# Designing a minibinder for a BLUF domain protein

The target is a BLUF domain-containing protein from unclassified Bacteroidota.

Target sequence: MIHLVYTSTAVDKMDDDALDQILREAHERNERRNVTGMLLYRDGTFLQVLEGDDEDVLHVYDLIKGDERHRGLVNVLQEPIGERSFSDWKMSFRRVEDADLKAAPEGYSRFMENGFDGDAFEDEPNHALEILSYFREE

Starting binder: KKRKKKIIRILKRLQIAIAFNQKGEEIDEEKVFIKADYFMKNPDDFKEFAKQAKDNPIFNFLKKILKKVIKQ

Predicted complex (target, then binder):
Amino acid sequence: MIHLVYTSTAVDKMDDDALDQILREAHERNERRNVTGMLLYRDGTFLQVLEGDDEDVLHVYDLIKGDERHRGLVNVLQEPIGERSFSDWKMSFRRVEDADLKAAPEGYSRFMENGFDGDAFEDEPNHALEILSYFREE
Amino acid sequence: KKRKKKIIRILKRLQIAIAFNQKGEEIDEEKVFIKADYFMKNPDDFKEFAKQAKDNPIFNFLKKILKKVIKQ
């Protein structure tokens, strides 16, 4: 089992309706392959964590590479993990502005509500969780 | 700890990828990783590199994060 973190740039800046469409598509696609994780968006930049079996994560990543709604996709972290950090989380998350956390769409991550202090995290949080916590602070 | 250095390296990879992407330059994951390792050893050169993305909000947000991580 691995996690993979990537960043990319939206071709056009995304409004809430466009983000909701992306999240619905990602949720349906990734659920079939037991791929979980979190997607962040801010000011035209995507940051995503994918978790699952090696083959399934890499397959989903290949599909994401072909999505014309973004460009400049770069894998910045890929490493083995012992267990999932987002097992209760659907592949449905958006961070637009700090004020929008209260009105998060379906599939809102337990991480964004609880942070590192919540019950949703392991004793030793992985590098993906640490990166995501810094997005939360700003 | 070694964990702190790894987080700094990953954050630099993100900044480098965003800067190349904003400029429309060719993006090569190997190049991003090599540059991140170089800038870990050469912080003044990273400061010069960072000027090319000074107006990008996500780049500047990552810069704030890096300052916090380095201070820990």

All structures and binding effects here are computed, and only experiments could confirm them.

1. What happens when binder lysine 6 goes to glutamine and glutamate 29 to leucine? The lysine pairs with target Glu79, and the glutamate hydrogen-bonds to target Tyr61 and the Asn75 backbone. The variant is predicted to bind far worse, so the starting design remains the parent, the best so far. No reliable binding mode emerges, possibly because those polar links are lost.

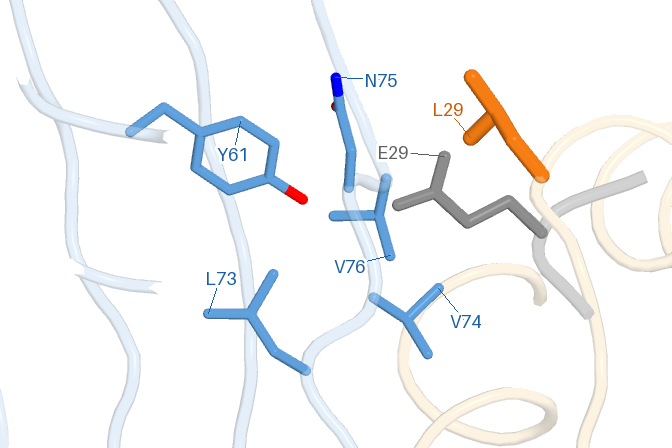
Glutamate 29 (gray) to leucine (orange), with target residues including Tyr61 and Asn75 in blue. Throughout, dashed lines are the polar contacts of just the one model drawn; the discussion ignores those that don't recur across predictions.

2. Does changing isoleucine 65 to valine matter, where the binder meets target Tyr134? The predicted effect is about neutral, and the parent stays. Valine still reaches the ring, so the extra methyl group seems dispensable.

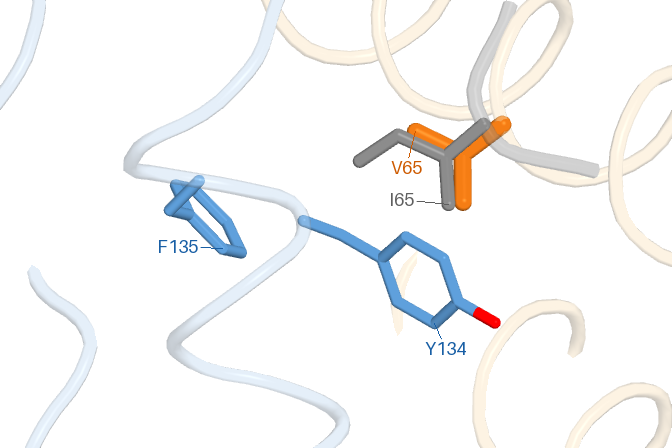
Isoleucine 65 to valine, beside target Tyr134 and Phe135.

3. What about phenylalanine 61 to valine with isoleucine 65 to lysine? Both old residues touch target Tyr134, and the phenylalanine also meets Phe135. The modelled interaction gets stronger, making this the parent. Val61 touches target Glu138, while Lys65 keeps the Tyr134 contact and forms a salt bridge with target Glu137. Lysine's long, charge-tipped chain may suit this aromatic and acidic patch, though either substitution could be responsible.

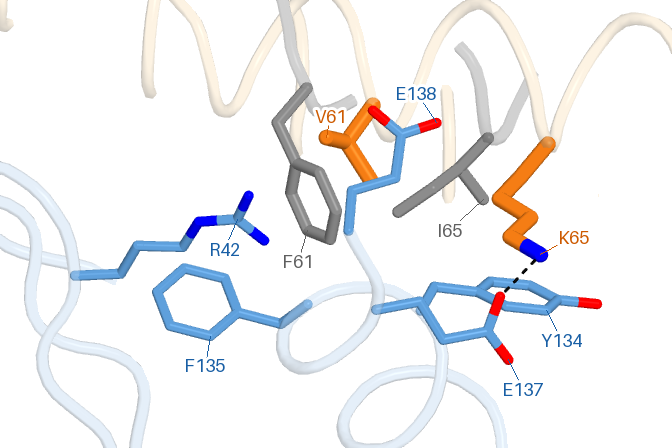
Phenylalanine 61 to valine and isoleucine 65 to lysine, near target Tyr134, Glu137 and Glu138.

4. How do lysine 6 to methionine, alanine 17 to isoleucine and glutamate 29 to glutamine fare? The originals contact target Glu79, Val74 and Asn75, respectively. The calculation strongly disfavors the trio, which is dropped. The binder cannot be placed with confidence, and either lost charges or crowding at position 17 could be why.

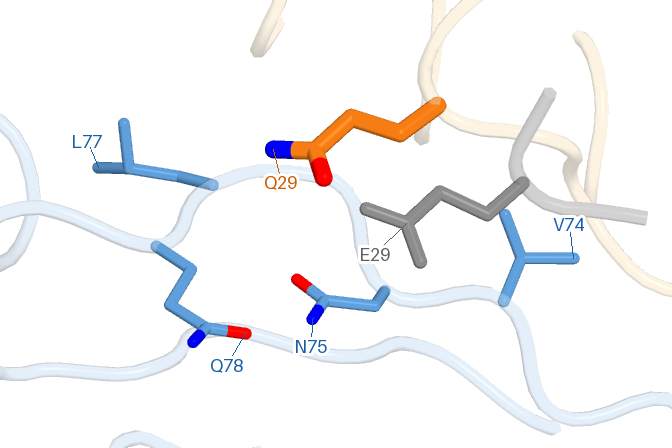
Glutamate 29 to glutamine, overlaid on the parent's pose near target Val74 and Asn75.

5. What follows from arginine 3 to tryptophan and leucine 11 to threonine? The arginine bonds to the target's Pro125 backbone and Glu130, and the leucine rests on target Tyr134. The variant is predicted to bind worse and is set aside. Trp3 lies against target Pro125 and His127, and Thr11 hydrogen-bonds to Tyr134, but these gains may not repay the loss of arginine's polar bonds.

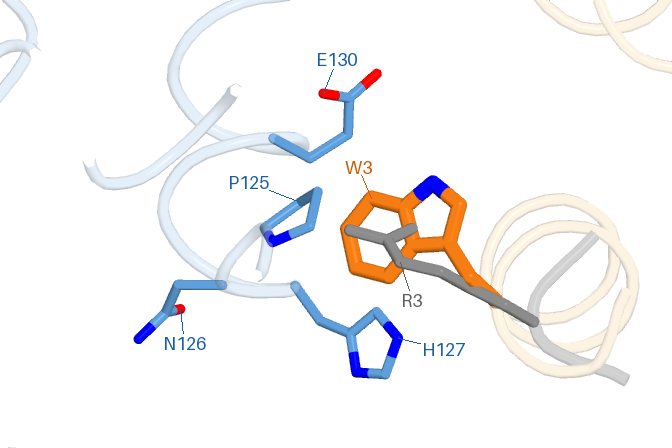
Arginine 3 to tryptophan, near target Pro125, His127 and Glu130.

6. What if isoleucine 7, against target His127 and Glu130, goes to valine, and alanine 17, against target Val74, to glutamine? The predicted effect is strongly negative, so the parent stands. No convincing complex forms. Glutamine may be too large for alanine's space, although trimming position 7 could also contribute.

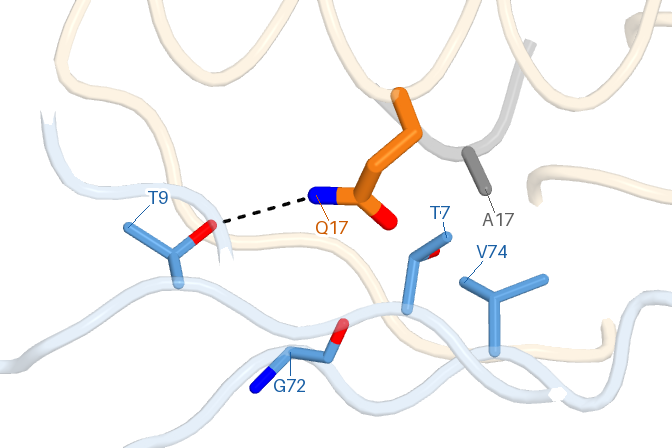
Alanine 17 to glutamine, near target Thr7, Gly72 and Val74.

7. How about lysine 1 to serine with arginine 3 to histidine? Only the arginine has steady target partners, Pro125 and Glu130. This variant is predicted to bind better and becomes the parent. His3 touches Pro125 and hydrogen-bonds to target His127 and Glu130. Ser1 stays unengaged, making the compact polar ring the likelier, though unproven, cause.

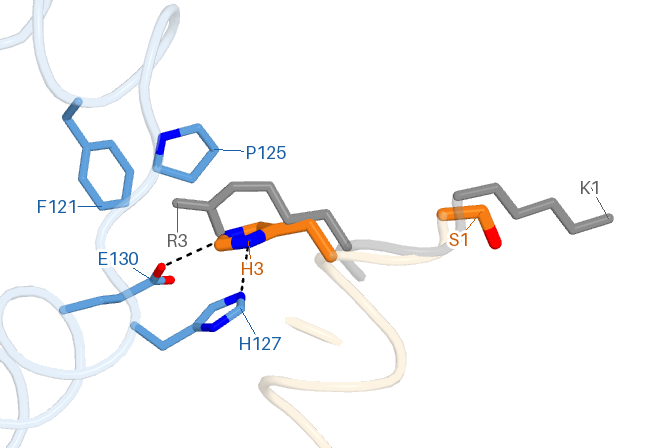
Arginine 3 to histidine and lysine 1 to serine, with target Pro125, His127 and Glu130.

8. What comes of leucine 14 to methionine, lysine 47 to glutamate and valine 61 to phenylalanine? The leucine contacts target Thr7, Val76 and Ile131, the lysine has no steady partner, and the valine only grazes the target. The modelled interaction gets weaker, and the parent stays. Met14 and Phe61 both add contacts, but binder Leu11 and Ile58 lose target Tyr134 and Phe135. Those contacts appeared when Phe61 was removed in variant 3, suggesting that the ring displaces its neighbors.

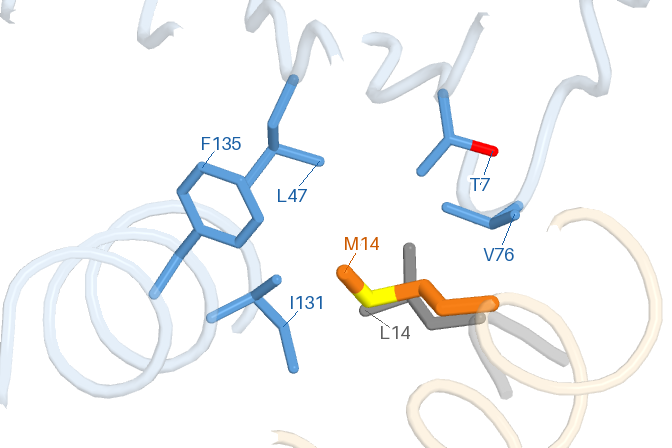
Leucine 14 to methionine, among target Thr7, Leu47, Val76 and Ile131.

9. What does isoleucine 58 to valine do, amid target Arg42, Asp43, Thr45 and Phe135? It is predicted to stabilize the complex and is carried forward. Valine keeps all those partners except Asp43, while binder Ile18, Pro57 and Val61 gain contacts. The smaller side chain probably lets its surroundings settle closer.

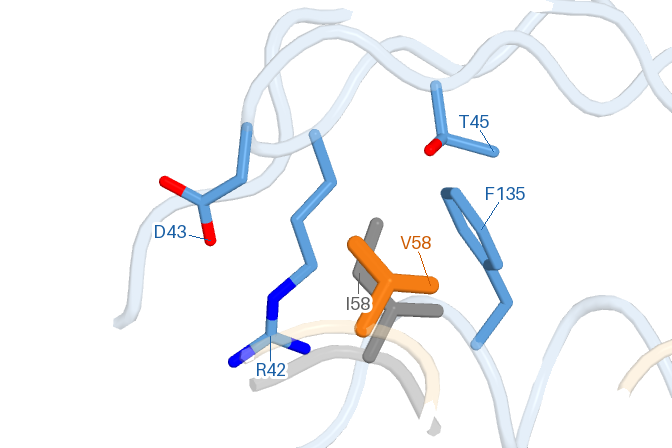
Isoleucine 58 to valine, among target Arg42, Asp43, Thr45 and Phe135.

10. How does the binder respond to glutamate 29 to aspartate plus leucine 62 to alanine? The glutamate bonds to target Tyr61 and Asn75, while the leucine just brushes target Phe135. The pair is predicted to destabilize the complex greatly and is discarded. There is no dependable pose to inspect, but aspartate may fall short of glutamate's partners.

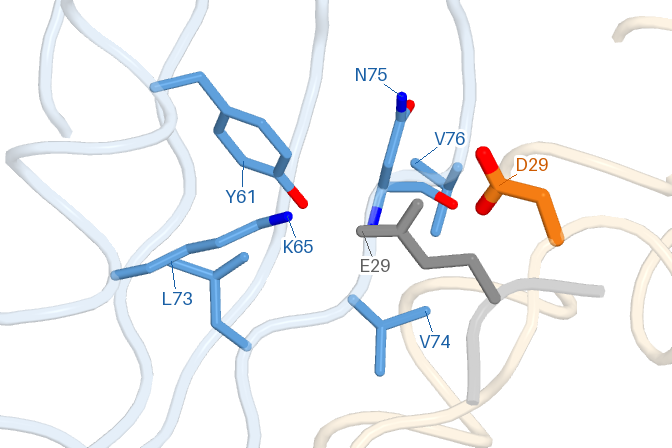
Glutamate 29 to aspartate, overlaid on the parent's pose near target Tyr61 and Asn75.

11. And alanine 17 to serine with asparagine 21 to glutamine? The alanine sits on target Val74, and the asparagine hydrogen-bonds to the target loop at Arg71 and Gly72. The calculation disfavors the variant, so neither is kept. Ser17 still meets Val74, while Gln21 reaches target Thr7, Ser8 and Thr9 but loses the backbone bond to Arg71. That loss, or a hydroxyl against a nonpolar valine, could be the cost.

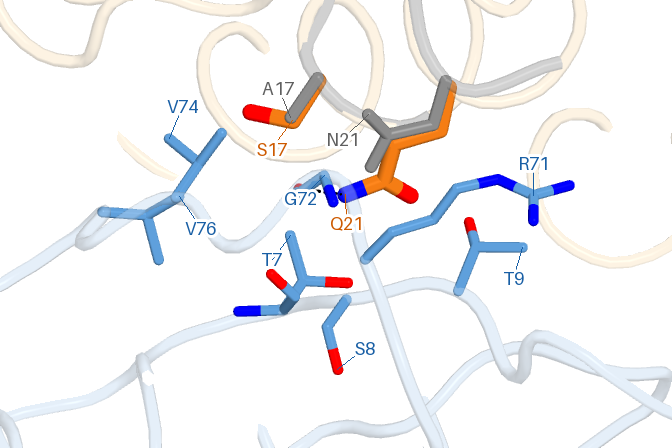
Asparagine 21 to glutamine and alanine 17 to serine, near target Thr9, Gly72 and Val74.

12. What does glutamate 29 to aspartate do alone, at the link to target Tyr61 and Asn75? The variant is predicted to bind far worse and is rejected. Removing a single methylene leaves no credible binding mode. Since the charge is unchanged, reach and hydrogen-bond geometry appear to be what matter.

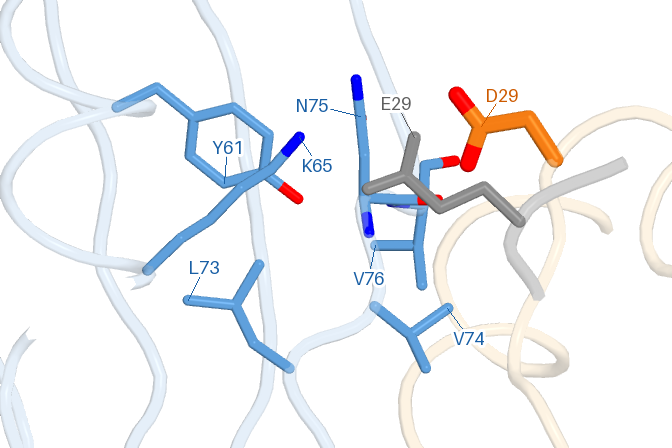
Glutamate 29 to aspartate, laid onto the parent's pose beside target Tyr61, Val74 and Asn75.

13. What about isoleucine 10 to threonine, lysine 35 to methionine and lysine 63 to tyrosine? Only the isoleucine steadily touches the target, at Leu77, His127 and Ile131. The predicted effect is positive, and all three enter the parent. Thr10 meets target Val76 and Ile131, while binder Lys6 gains target Leu77 and binder Leu14 trades target Val76 for Leu47. Repacking along the first helix may help, though Met35 and Tyr63 could act without touching the target.

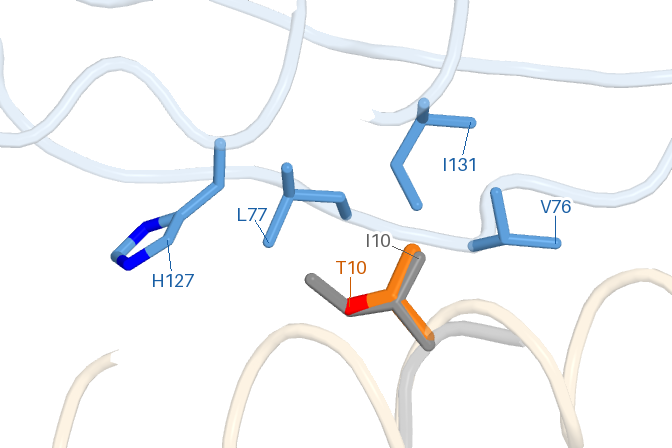
Isoleucine 10 to threonine, near target Val76, Leu77, His127 and Ile131.

14. Where do arginine 9 to glutamate, glutamine 15 to leucine and phenylalanine 33 to tyrosine lead? The phenylalanine lies on target Asn75 and Val76, and the others lack steady partners. The calculation favors this variant, which becomes the parent. Tyr33 hydrogen-bonds to the target backbone at Asn75, Val76 and Leu77, although binder Lys6 loses its salt bridge. A hydroxyl satisfying this strand's backbone plausibly explains the gain, but it is not tested alone.

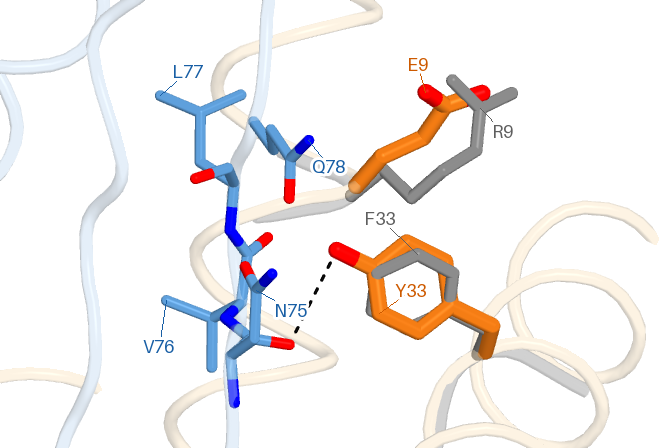
Phenylalanine 33 to tyrosine and arginine 9 to glutamate, with target Asn75 through Gln78.

15. What happens with threonine 10 to isoleucine, glutamate 25 to isoleucine and valine 61 to isoleucine? The threonine touches target Val76 and Ile131, the valine touches target Arg42, and the glutamate has no lasting contact. Predicted binding is essentially unchanged, so the parent stays. Ile10 regains its former contacts and Ile61 keeps Arg42, which cautions against crediting threonine alone for variant 13.

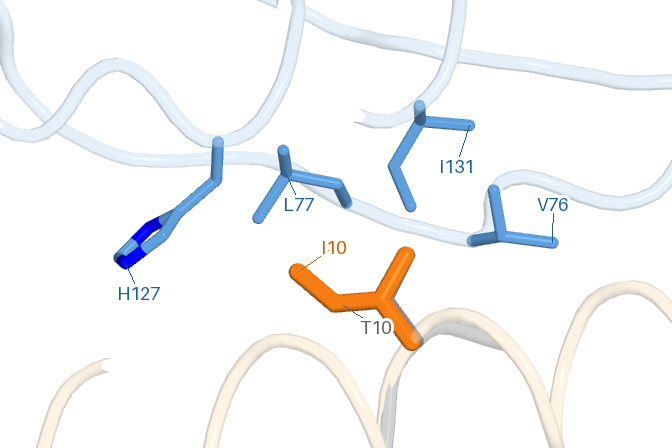
Threonine 10 to isoleucine, near target Leu77, His127 and Ile131.

16. How do arginine 13 to alanine, asparagine 21 to lysine and lysine 65 to proline play out? The originals bond to the target's Val76 backbone, Arg71–Gly72 loop and Glu137, respectively. The modelled interaction gets much weaker, and the variant is dropped. The bonds to Val76, Arg71 and Glu137 vanish, and binder Tyr33 also loses target Val76. Proline may additionally distort the binder's fourth helix.

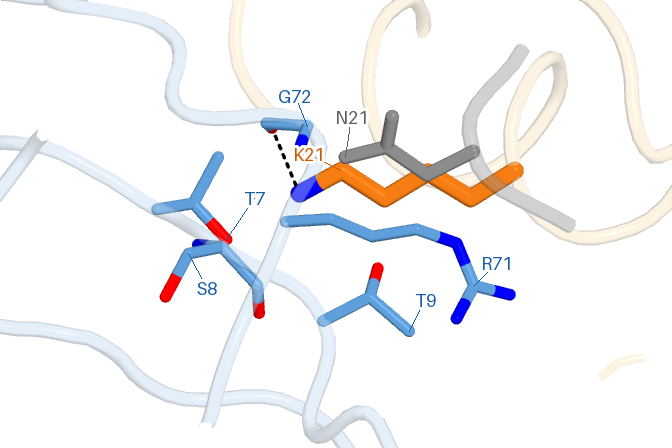
Asparagine 21 to lysine, near target Ser8, Thr9, Arg71 and Gly72.

17. What of isoleucine 18 to leucine, asparagine 21 to leucine and valine 32 to isoleucine? In order, the originals skim target Thr7, bond to target Arg71 and Gly72, and touch target Val74. The variant is predicted to bind worse and is not kept. Leu18 remains peripheral and Ile32 keeps Val74, but Leu21 meets Gly72 without either hydrogen bond, the likeliest source of the loss.

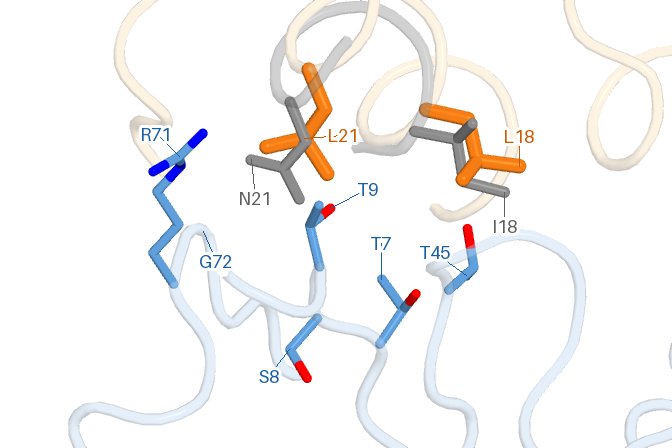
Asparagine 21 to leucine and isoleucine 18 to leucine, near target Thr45, Arg71 and Gly72.

The best design is variant 14, which also carries the substitutions of variants 3, 7, 9 and 13. It is predicted to bind far better than the start, with a confidently modelled interface.

Final binder: SKHKKKIIETLKRLLIAIAFNQKGEEIDEEKVYIMADYFMKNPDDFKEFAKQAKDNPVFNVLYKKLKKVIKQ

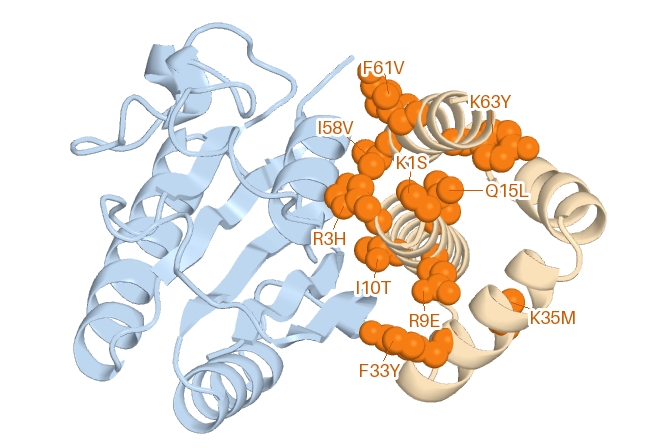
The final complex, with the target pale blue, the binder pale orange and the changed side chains as orange spheres.

The predictions favor a binder that hydrogen-bonds to the target backbone from Gly72 to Leu77, using Arg13, Asn21, Glu29 and Tyr33. Binder Glu29, which also reaches target Tyr61, has the clearest support, since even aspartate is strongly disfavored. Around target Ile131, Tyr134 and Phe135, the favored design packs its nonpolar Ile7, Leu11 and Leu62, with small valines at 58 and 61. At the edges, binder His3 and Lys65 supply polar partners for target Glu130 and Glu137.

The calculations argue against enlarging binder Ala17, replacing Asn21, or placing tryptophan at 3, phenylalanine at 61 or proline at 65, though each of these warnings comes from variants with several substitutions.